# Shaping an antibody against a helix-turn-helix regulator

The target is a bacterial helix-turn-helix transcriptional regulator: MKFSEHFAQAVEQHRTAEKLSRQALAAKAGLHQTYIGLIERGRSNPSLDAANAIAEALGMPLSKLVMDAESLRNKGQSAK

The starting binder is an antibody Fv: VH: QVQLQQSGPELVRPGASVKMSCKASGYTSGPLVFHWVKQRPGQALEWIGMILVGDDFKTLNQKFRGKATLNVDKSSNTAYMQLSSLTSEDSAVYYCARFKMGDHYWGQGTTLTVSS VL: DIQMTQSPASLSASVGETVTITCRASENIGEILTWYQQKQGKSPQLLVYNANNLAEGVPSRFSGSGSGTQFSLKINSLQPEDFGGYFCQHLGGSPNTFGGGTKLEVK

Predicted starting complex, target first:
């Protein structure tokens, strides 16, 4: 599983925990809901600028979102 | 502060194509996104599509597929829209814009006149 | 696709009156609705975002309300500079959709 897929999981988990639709997250980030969907399904590898815009729209620094993606990666490796 | 500067007015014949531009300046951070919007005289605004610089993403309103083509030049922060097979229905003001919740910027518009 | 229905299409009023413009979304869009003012020959100017937040520099006589599918823009005590066009828009969707517009004219 690529790291961008763990990032996608972290984005979806935080978005759903905040009860935001993909449309709402996209509007807050200045992006498009289809693009958010591509990221969350692991079909798009966002630039640092897009990833940061998503983090800000979720109300967190990009470092927090990346840390959560790393935690998801590490749990997947340990569970094997 | 973001400023969106659009290319000048165009007068073209039916059946031709036209390419108009939108240059962003004053951007400091965040992804560069260009939306395109059509407005015929006395009519509502229509969303054409959007293109995201640097992430290889663009999408069009289905109504404009086959009519509009969106491109971007990353080195100059300039978006381009080409309109093909022009008819009188394409005569309008075309805006580029950035839409972010609480933070919206519009270009000044490019007037396209399609006349025989 | 989400459709925005705006009413009325035109409205005549006098300075000092209070007017209300409405938009209806074909689907629940939460609060993701924006209002613009557009003077003839000019680009749209942001009035309200996220249904009820005034943009910076917008006079307090403007207010937005609503959520889900029903939204309103209210203008209290109309001033001469308030006559012109008004549009709603939902954001982040595909397509991003505008209401049909309202032309506010002096009576």

All structures and binding effects here are computed, and none is measured. HC and LC mark the antibody's heavy and light chains, and unprefixed residues belong to the target. Numbering is sequential along each chain.

The site centres on the G30–L31–H32 loop. One flanking helix presents Q23, A24 and A27, the other presents T34, Y35 and L38, and a further patch runs from S47 to A53.

## 1. HC L52D and LC S94A

HC L52, in CDR-H2, rests against L31 and Y35, while LC S94 grazes H32 and Q33. If these swaps are made, the antibody is predicted to bind far worse than the start. No reliable pose emerges, plausibly because aspartate brings a charge to a hydrophobic patch.

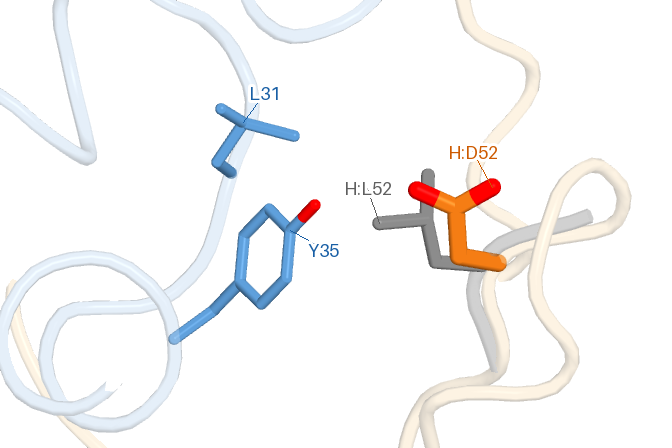
HC L52D is overlaid on the earlier pose near L31 and Y35, with the old side chain gray, the new one orange and target residues blue. Here and below, any dashes link polar atoms that lie close in one sampled model; only those that persist from model to model count as bonds in the text.

## 2. HC P31R and HC F57V

HC P31, in CDR-H1, touches D49, A50 and A53, and HC F57, in CDR-H2, covers H32, T34, Y35 and L38. Relative to the start, the swaps make the predicted interaction much weaker. The pose is uncertain, but valine is probably too small to replace the ring.

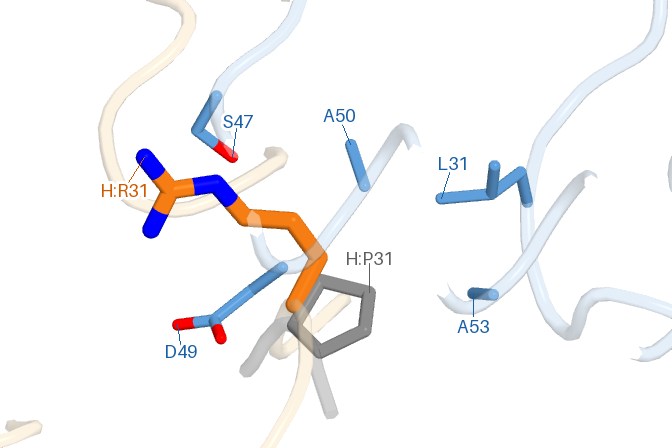
HC P31R is overlaid on the earlier pose near D49, A50 and A53.

## 3. HC L52W and HC T59V

HC L52 contacts L31 and Y35, and HC T59 contacts H32. This variant should bind far less tightly than the start. It has no dependable pose. Tryptophan may overfill the leucine's space, although the lost threonine hydroxyl could also matter.

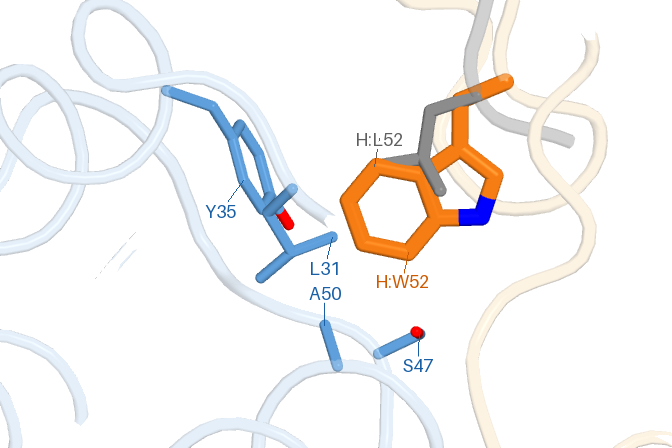
HC L52W is shown with L31, Y35, S47 and A50.

## 4. HC P31H, LC I29H, LC L91M and LC G92W

HC P31 lies against D49, A50 and A53, and LC I29 brushes Q23. In CDR-L3, the backbones of LC L91 and LC G92 hydrogen-bond to Q23 and Q33, respectively. The variant is modelled as a worse binder than the start.

LC W92 leans on Q23 and LC H29 still brushes it, but HC H31 and LC M91 make no lasting contact. The LC H90 hydrogen bond to Q23 and the HC W47 contact with H32 disappear. Added bulk may disturb the loop's polar contacts.

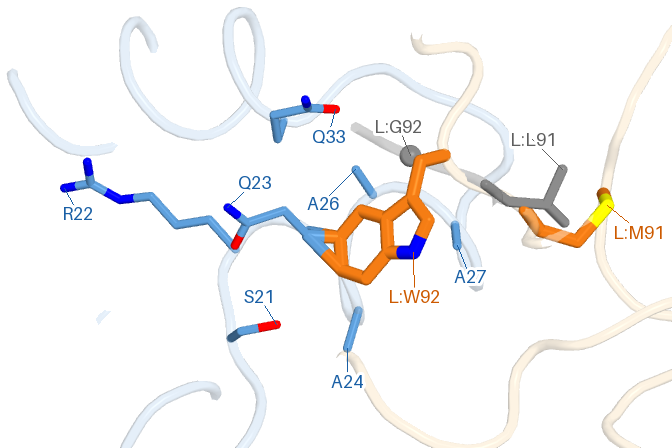
LC G92W and LC L91M are shown with Q23, A27 and Q33.

## 5. HC G30D and HC D55M

HC G30 grazes D49, while HC D55, in CDR-H2, hydrogen-bonds to Y35 and to the side chain and backbone of S47. This variant probably binds worse than the start, by prediction. HC M55 touches Y35, S47 and A50 without those bonds, and HC D30 sits near the like-charged E56. Either effect could be costly.

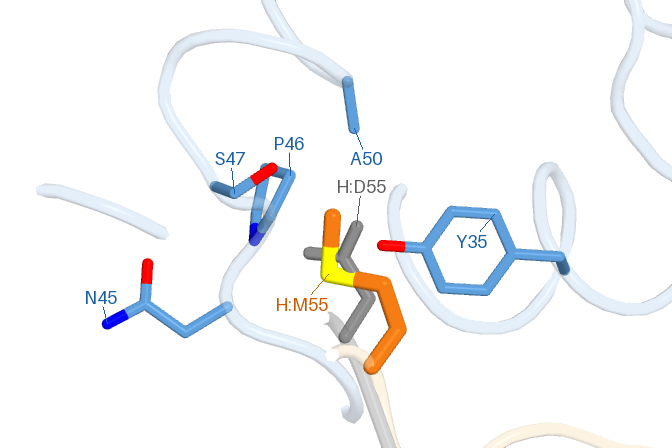
HC D55M is shown with Y35, S47 and A50.

## 6. HC G30Q and HC D103L

HC G30 skims D49, and HC D103, in CDR-H3, has no consistent target contact. These swaps are expected to strengthen the complex, and the variant becomes the best design so far.

Neither new side chain holds the target. Elsewhere, HC M50 reaches L31 and HC F99 reaches A29 and G30, while HC P31 leaves D49 and A50 and HC W47 leaves H32. The benefit may come from a resettling of the loops.

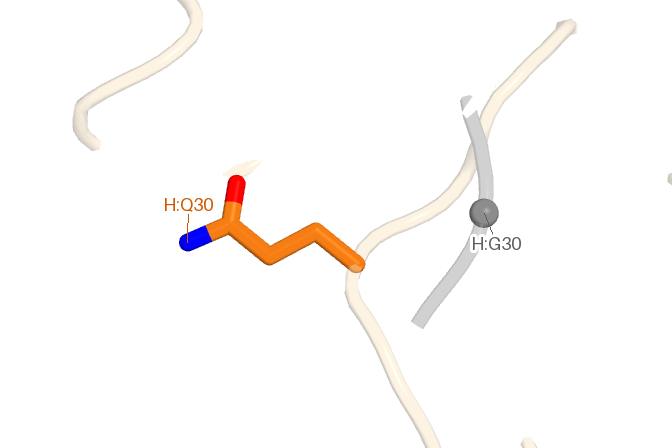
HC G30Q is shown with the old binder overlaid on the new pose and no target residue close enough to draw.

## 7. HC V33S and HC V53T

HC V33, in CDR-H1, lightly touches G30 and L31, and HC V53, in CDR-H2, has no stable contact. If both swaps are made, the antibody is predicted to bind better than the best design so far, so both carry forward.

HC S33 only grazes G30, HC T53 stays unengaged, and HC D55 gains packing against S47. These small changes do not clearly explain the improvement.

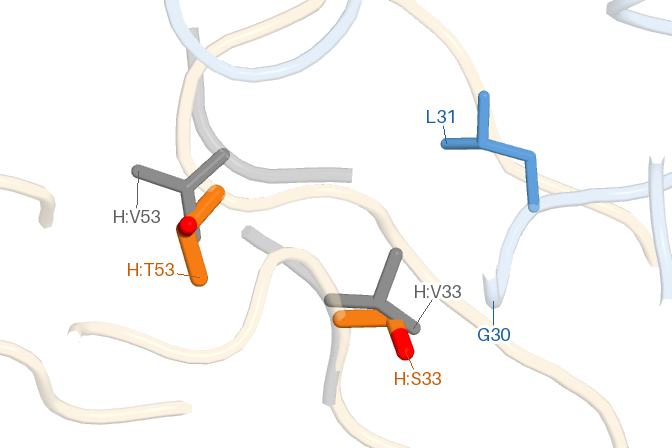
HC V33S and HC V53T are shown with G30 and L31.

## 8. HC D55P, HC F99W, LC L91Q and LC G92S

HC D55 bonds to Y35 and S47, and HC F99 rests on G30. By now, LC L91 skims A27 and the LC G92 backbone bonds to Q23. Relative to the best design so far, the swaps make the computed interaction far weaker. No convincing pose results. Proline cannot supply aspartate's hydrogen bonds, one of several possible causes.

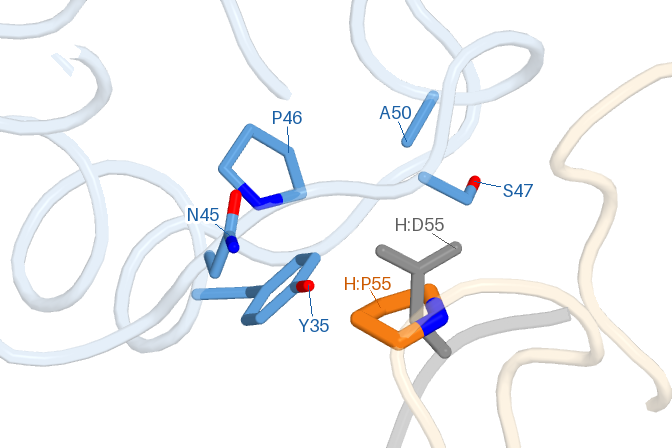
HC D55P is overlaid on the earlier pose near Y35 and S47.

## 9. HC K58T and LC N96Y

Neither HC K58, in CDR-H2, nor LC N96, in CDR-L3, touches the target consistently. The variant should bind much less tightly than the best design so far.

HC T58 remains unengaged. LC Y96 meets H32, LC S94 bonds to H32, and HC F99 reaches A27. However, LC I32 leaves A27, and hydrogen bonds from LC H90 to Q23 and LC G93 to H32 vanish. Those losses may outweigh the gains, but neither swap can be blamed alone.

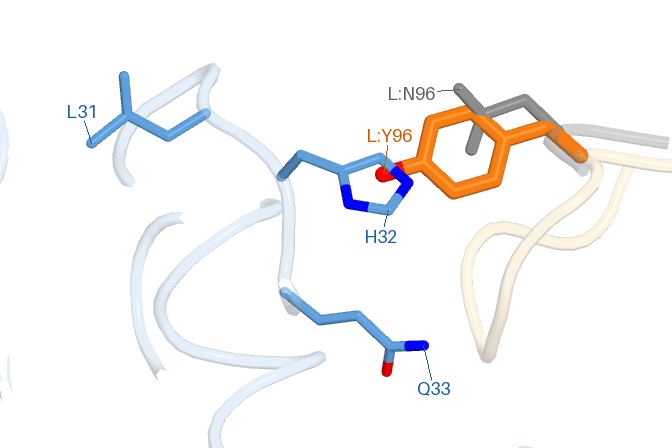
LC N96Y is shown with L31, H32 and Q33.

## 10. LC G92R and LC S94A

The LC G92 backbone bonds to Q23, and LC S94 brushes H32 and Q33. The variant is predicted to be a far worse binder than the best design so far. Its placement is unresolved. CDR-L3 may depend on glycine's small size or backbone freedom.

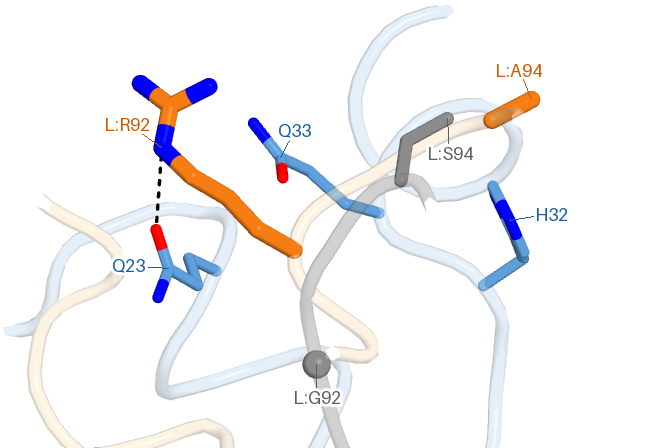
LC G92R and LC S94A are shown with Q23, H32 and Q33.

## 11. HC L52P and HC G54R

HC L52 sits against L31 and Y35, and HC G54 skims S47. As modelled, this variant probably binds far worse than the best design so far. No trustworthy pose appears. Adding a proline while removing a glycine could distort CDR-H2.

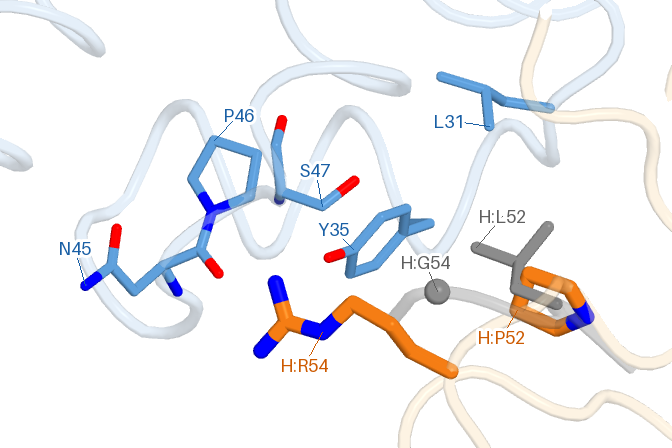
HC L52P and HC G54R are overlaid on the earlier pose near L31, Y35 and S47.

## 12. HC L32P and HC F99M

HC L32, in CDR-H1, contacts L31, D49 and A50, and HC F99, in CDR-H3, contacts G30. These swaps are expected to weaken the complex greatly.

HC P32 keeps L31 but trades D49 and A50 for A53. HC M99 adds A27, which LC I32 loses, and HC S33 bonds to the G30 backbone. The new contacts apparently cannot replace the fit of leucine and the aromatic ring.

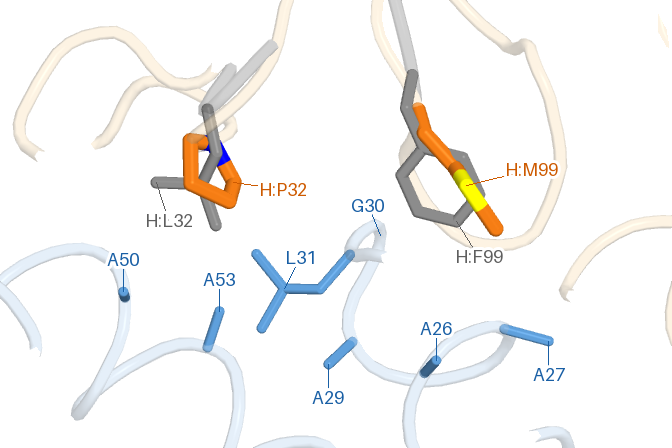
HC L32P and HC F99M are shown with A27, G30, L31 and A53.

## 13. HC L52A and LC L91R

HC L52 covers L31 and Y35, while LC L91 grazes A27. If these swaps are made, predicted binding falls far below that of the best design so far. The pose is uncertain. Alanine may leave a gap, and arginine may be hard to accommodate near A27.

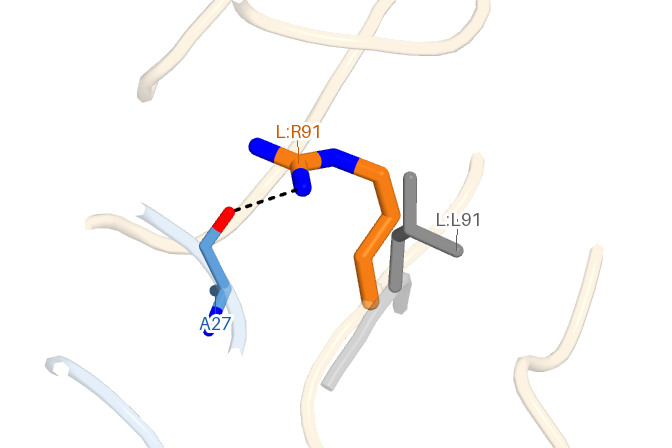
LC L91R is shown with A27.

## 14. HC M101Y, LC G30E, LC P95V and LC N96Y

These positions span CDR-H3, CDR-L1 and CDR-L3, and none currently holds a steady target contact. Relative to the best design so far, the swaps make the predicted interaction stronger, and all four carry forward.

LC E30 hydrogen-bonds to S21 and Q23, whose side chains can donate to its carboxylate. LC Y96 lies against H32 and bonds to the L31 backbone. Backbone bonds also form from LC G93 to Q23 and LC S94 to H32, while HC Y101 and LC V95 stay unengaged. The wider polar network probably helps. Since variant 9 also contains LC N96Y, that swap does not ensure a gain.

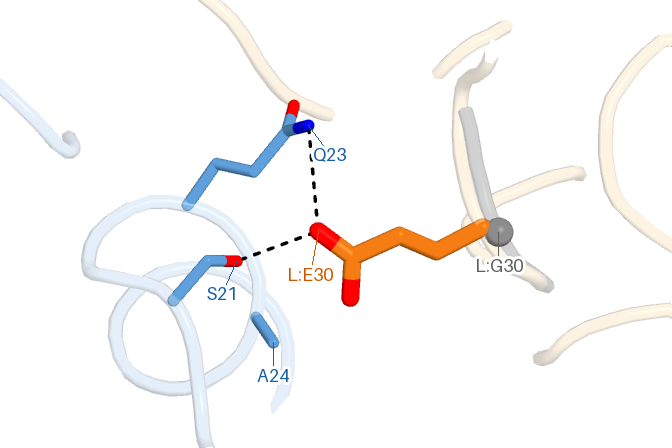
LC G30E is shown with S21, Q23 and A24.

## 15. LC E30D, LC L91V, LC S94Y and LC Y96R

LC E30 bonds to S21 and Q23, LC L91 skims A27, the LC S94 backbone bonds to H32, and LC Y96 engages L31 and H32. This variant should bind far less tightly than the best design so far.

LC D30 loses its bonds, perhaps because aspartate is too short, and LC H90 and LC G93 release Q23. LC R96 keeps the L31 bond, while LC Y94 takes over packing against H32. LC V91 still skims A27, but LC I32 leaves it. The weakened hold on Q23 is a likely cause.

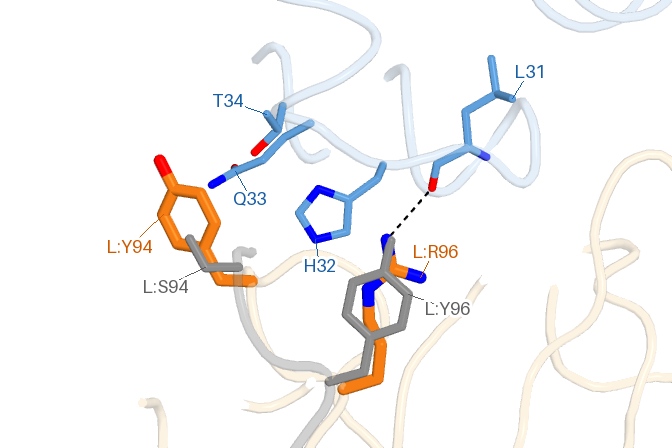
LC S94Y and LC Y96R are shown with L31, H32 and Q33.

## 16. HC L32T, HC S33I, HC F57L and LC I32F

HC L32 contacts L31 and D49, HC S33 grazes G30, and HC F57 spans H32, T34, Y35 and L38. LC I32 covers Q23, A24 and A27. The variant is computed to be a much worse binder than the best design so far.

The pose changes. HC I33 meets H32 and LC F32 keeps the isoleucine's partners, but HC T32 disengages and HC L57 retains only L38. Reduced heavy-chain packing may be responsible.

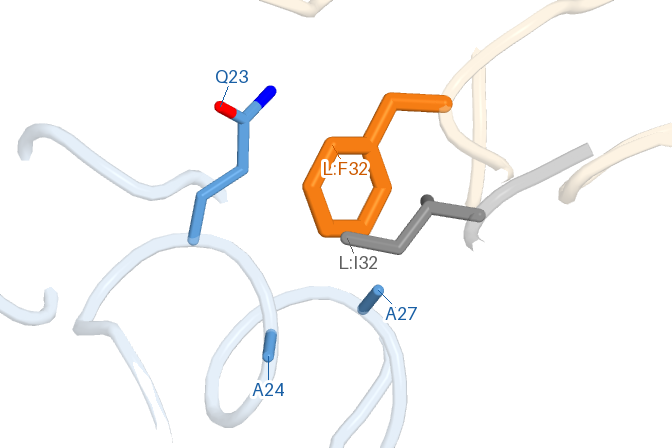
LC I32F is shown with Q23, A24 and A27.

## 17. HC L52Y, HC T59N, LC L91W and LC G92L

HC L52 contacts L31 and Y35, and HC T59 contacts H32. LC L91 and LC G92 brush A27 and Q23, respectively. By prediction, this variant probably binds far worse than the best design so far. It finds no reliable pose, possibly because larger side chains crowd both loops.

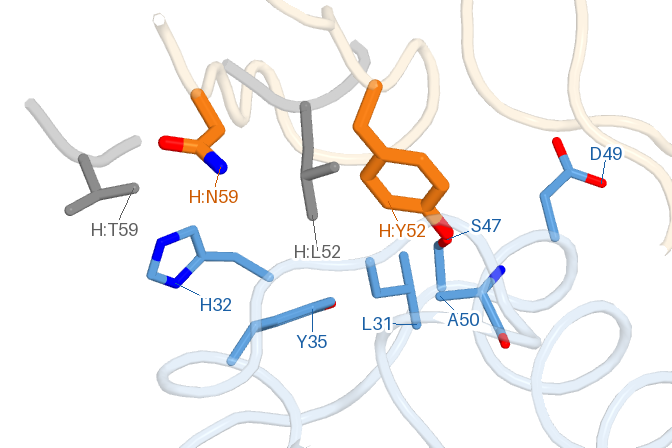
HC L52Y and HC T59N are shown with L31, H32 and Y35.

## What this target wants from a binder

Variant 14 is the best overall, with a confidently modelled interface and far better predicted binding than the start. It carries HC G30Q, HC V33S, HC V53T, HC M101Y, HC D103L, LC G30E, LC P95V and LC N96Y.

Its sequence is: VH: QVQLQQSGPELVRPGASVKMSCKASGYTSQPLSFHWVKQRPGQALEWIGMILTGDDFKTLNQKFRGKATLNVDKSSNTAYMQLSSLTSEDSAVYYCARFKYGLHYWGQGTTLTVSS VL: DIQMTQSPASLSASVGETVTITCRASENIEEILTWYQQKQGKSPQLLVYNANNLAEGVPSRFSGSGSGTQFSLKINSLQPEDFGGYFCQHLGGSVYTFGGGTKLEVK

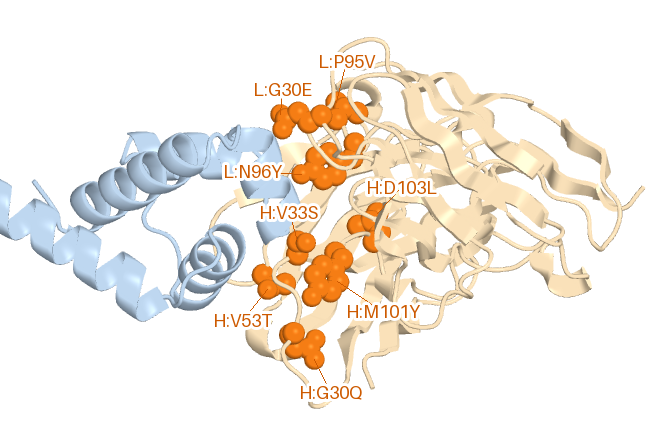
The final complex shows the target in pale blue, the binder in pale orange and side chains that differ from the start as orange spheres.

Because swaps come in groups, preferences at single positions remain inferences. On the heavy chain, the predictions favor leucines at HC 32 and HC 52 against L31, and phenylalanines at HC 57 across H32 to L38 and at HC 99 against G30. They also favor aspartate at HC 55, bonding to Y35 and S47, while HC M50 and HC T59 flank H32.

On the light chain, they favor a polar network around Q23, built from glutamate at LC 30, histidine at LC 90 and the CDR-L3 backbone, with hydrophobic LC I32 alongside. Tyrosine at LC 96 suits L31 and H32 when that network is intact.

They disfavor variants that replace HC L52, shrink HC F57, remove the HC D55 carboxylate, give LC G92 a side chain, put proline at heavy-chain contacts or break the bond from LC H90 to Q23.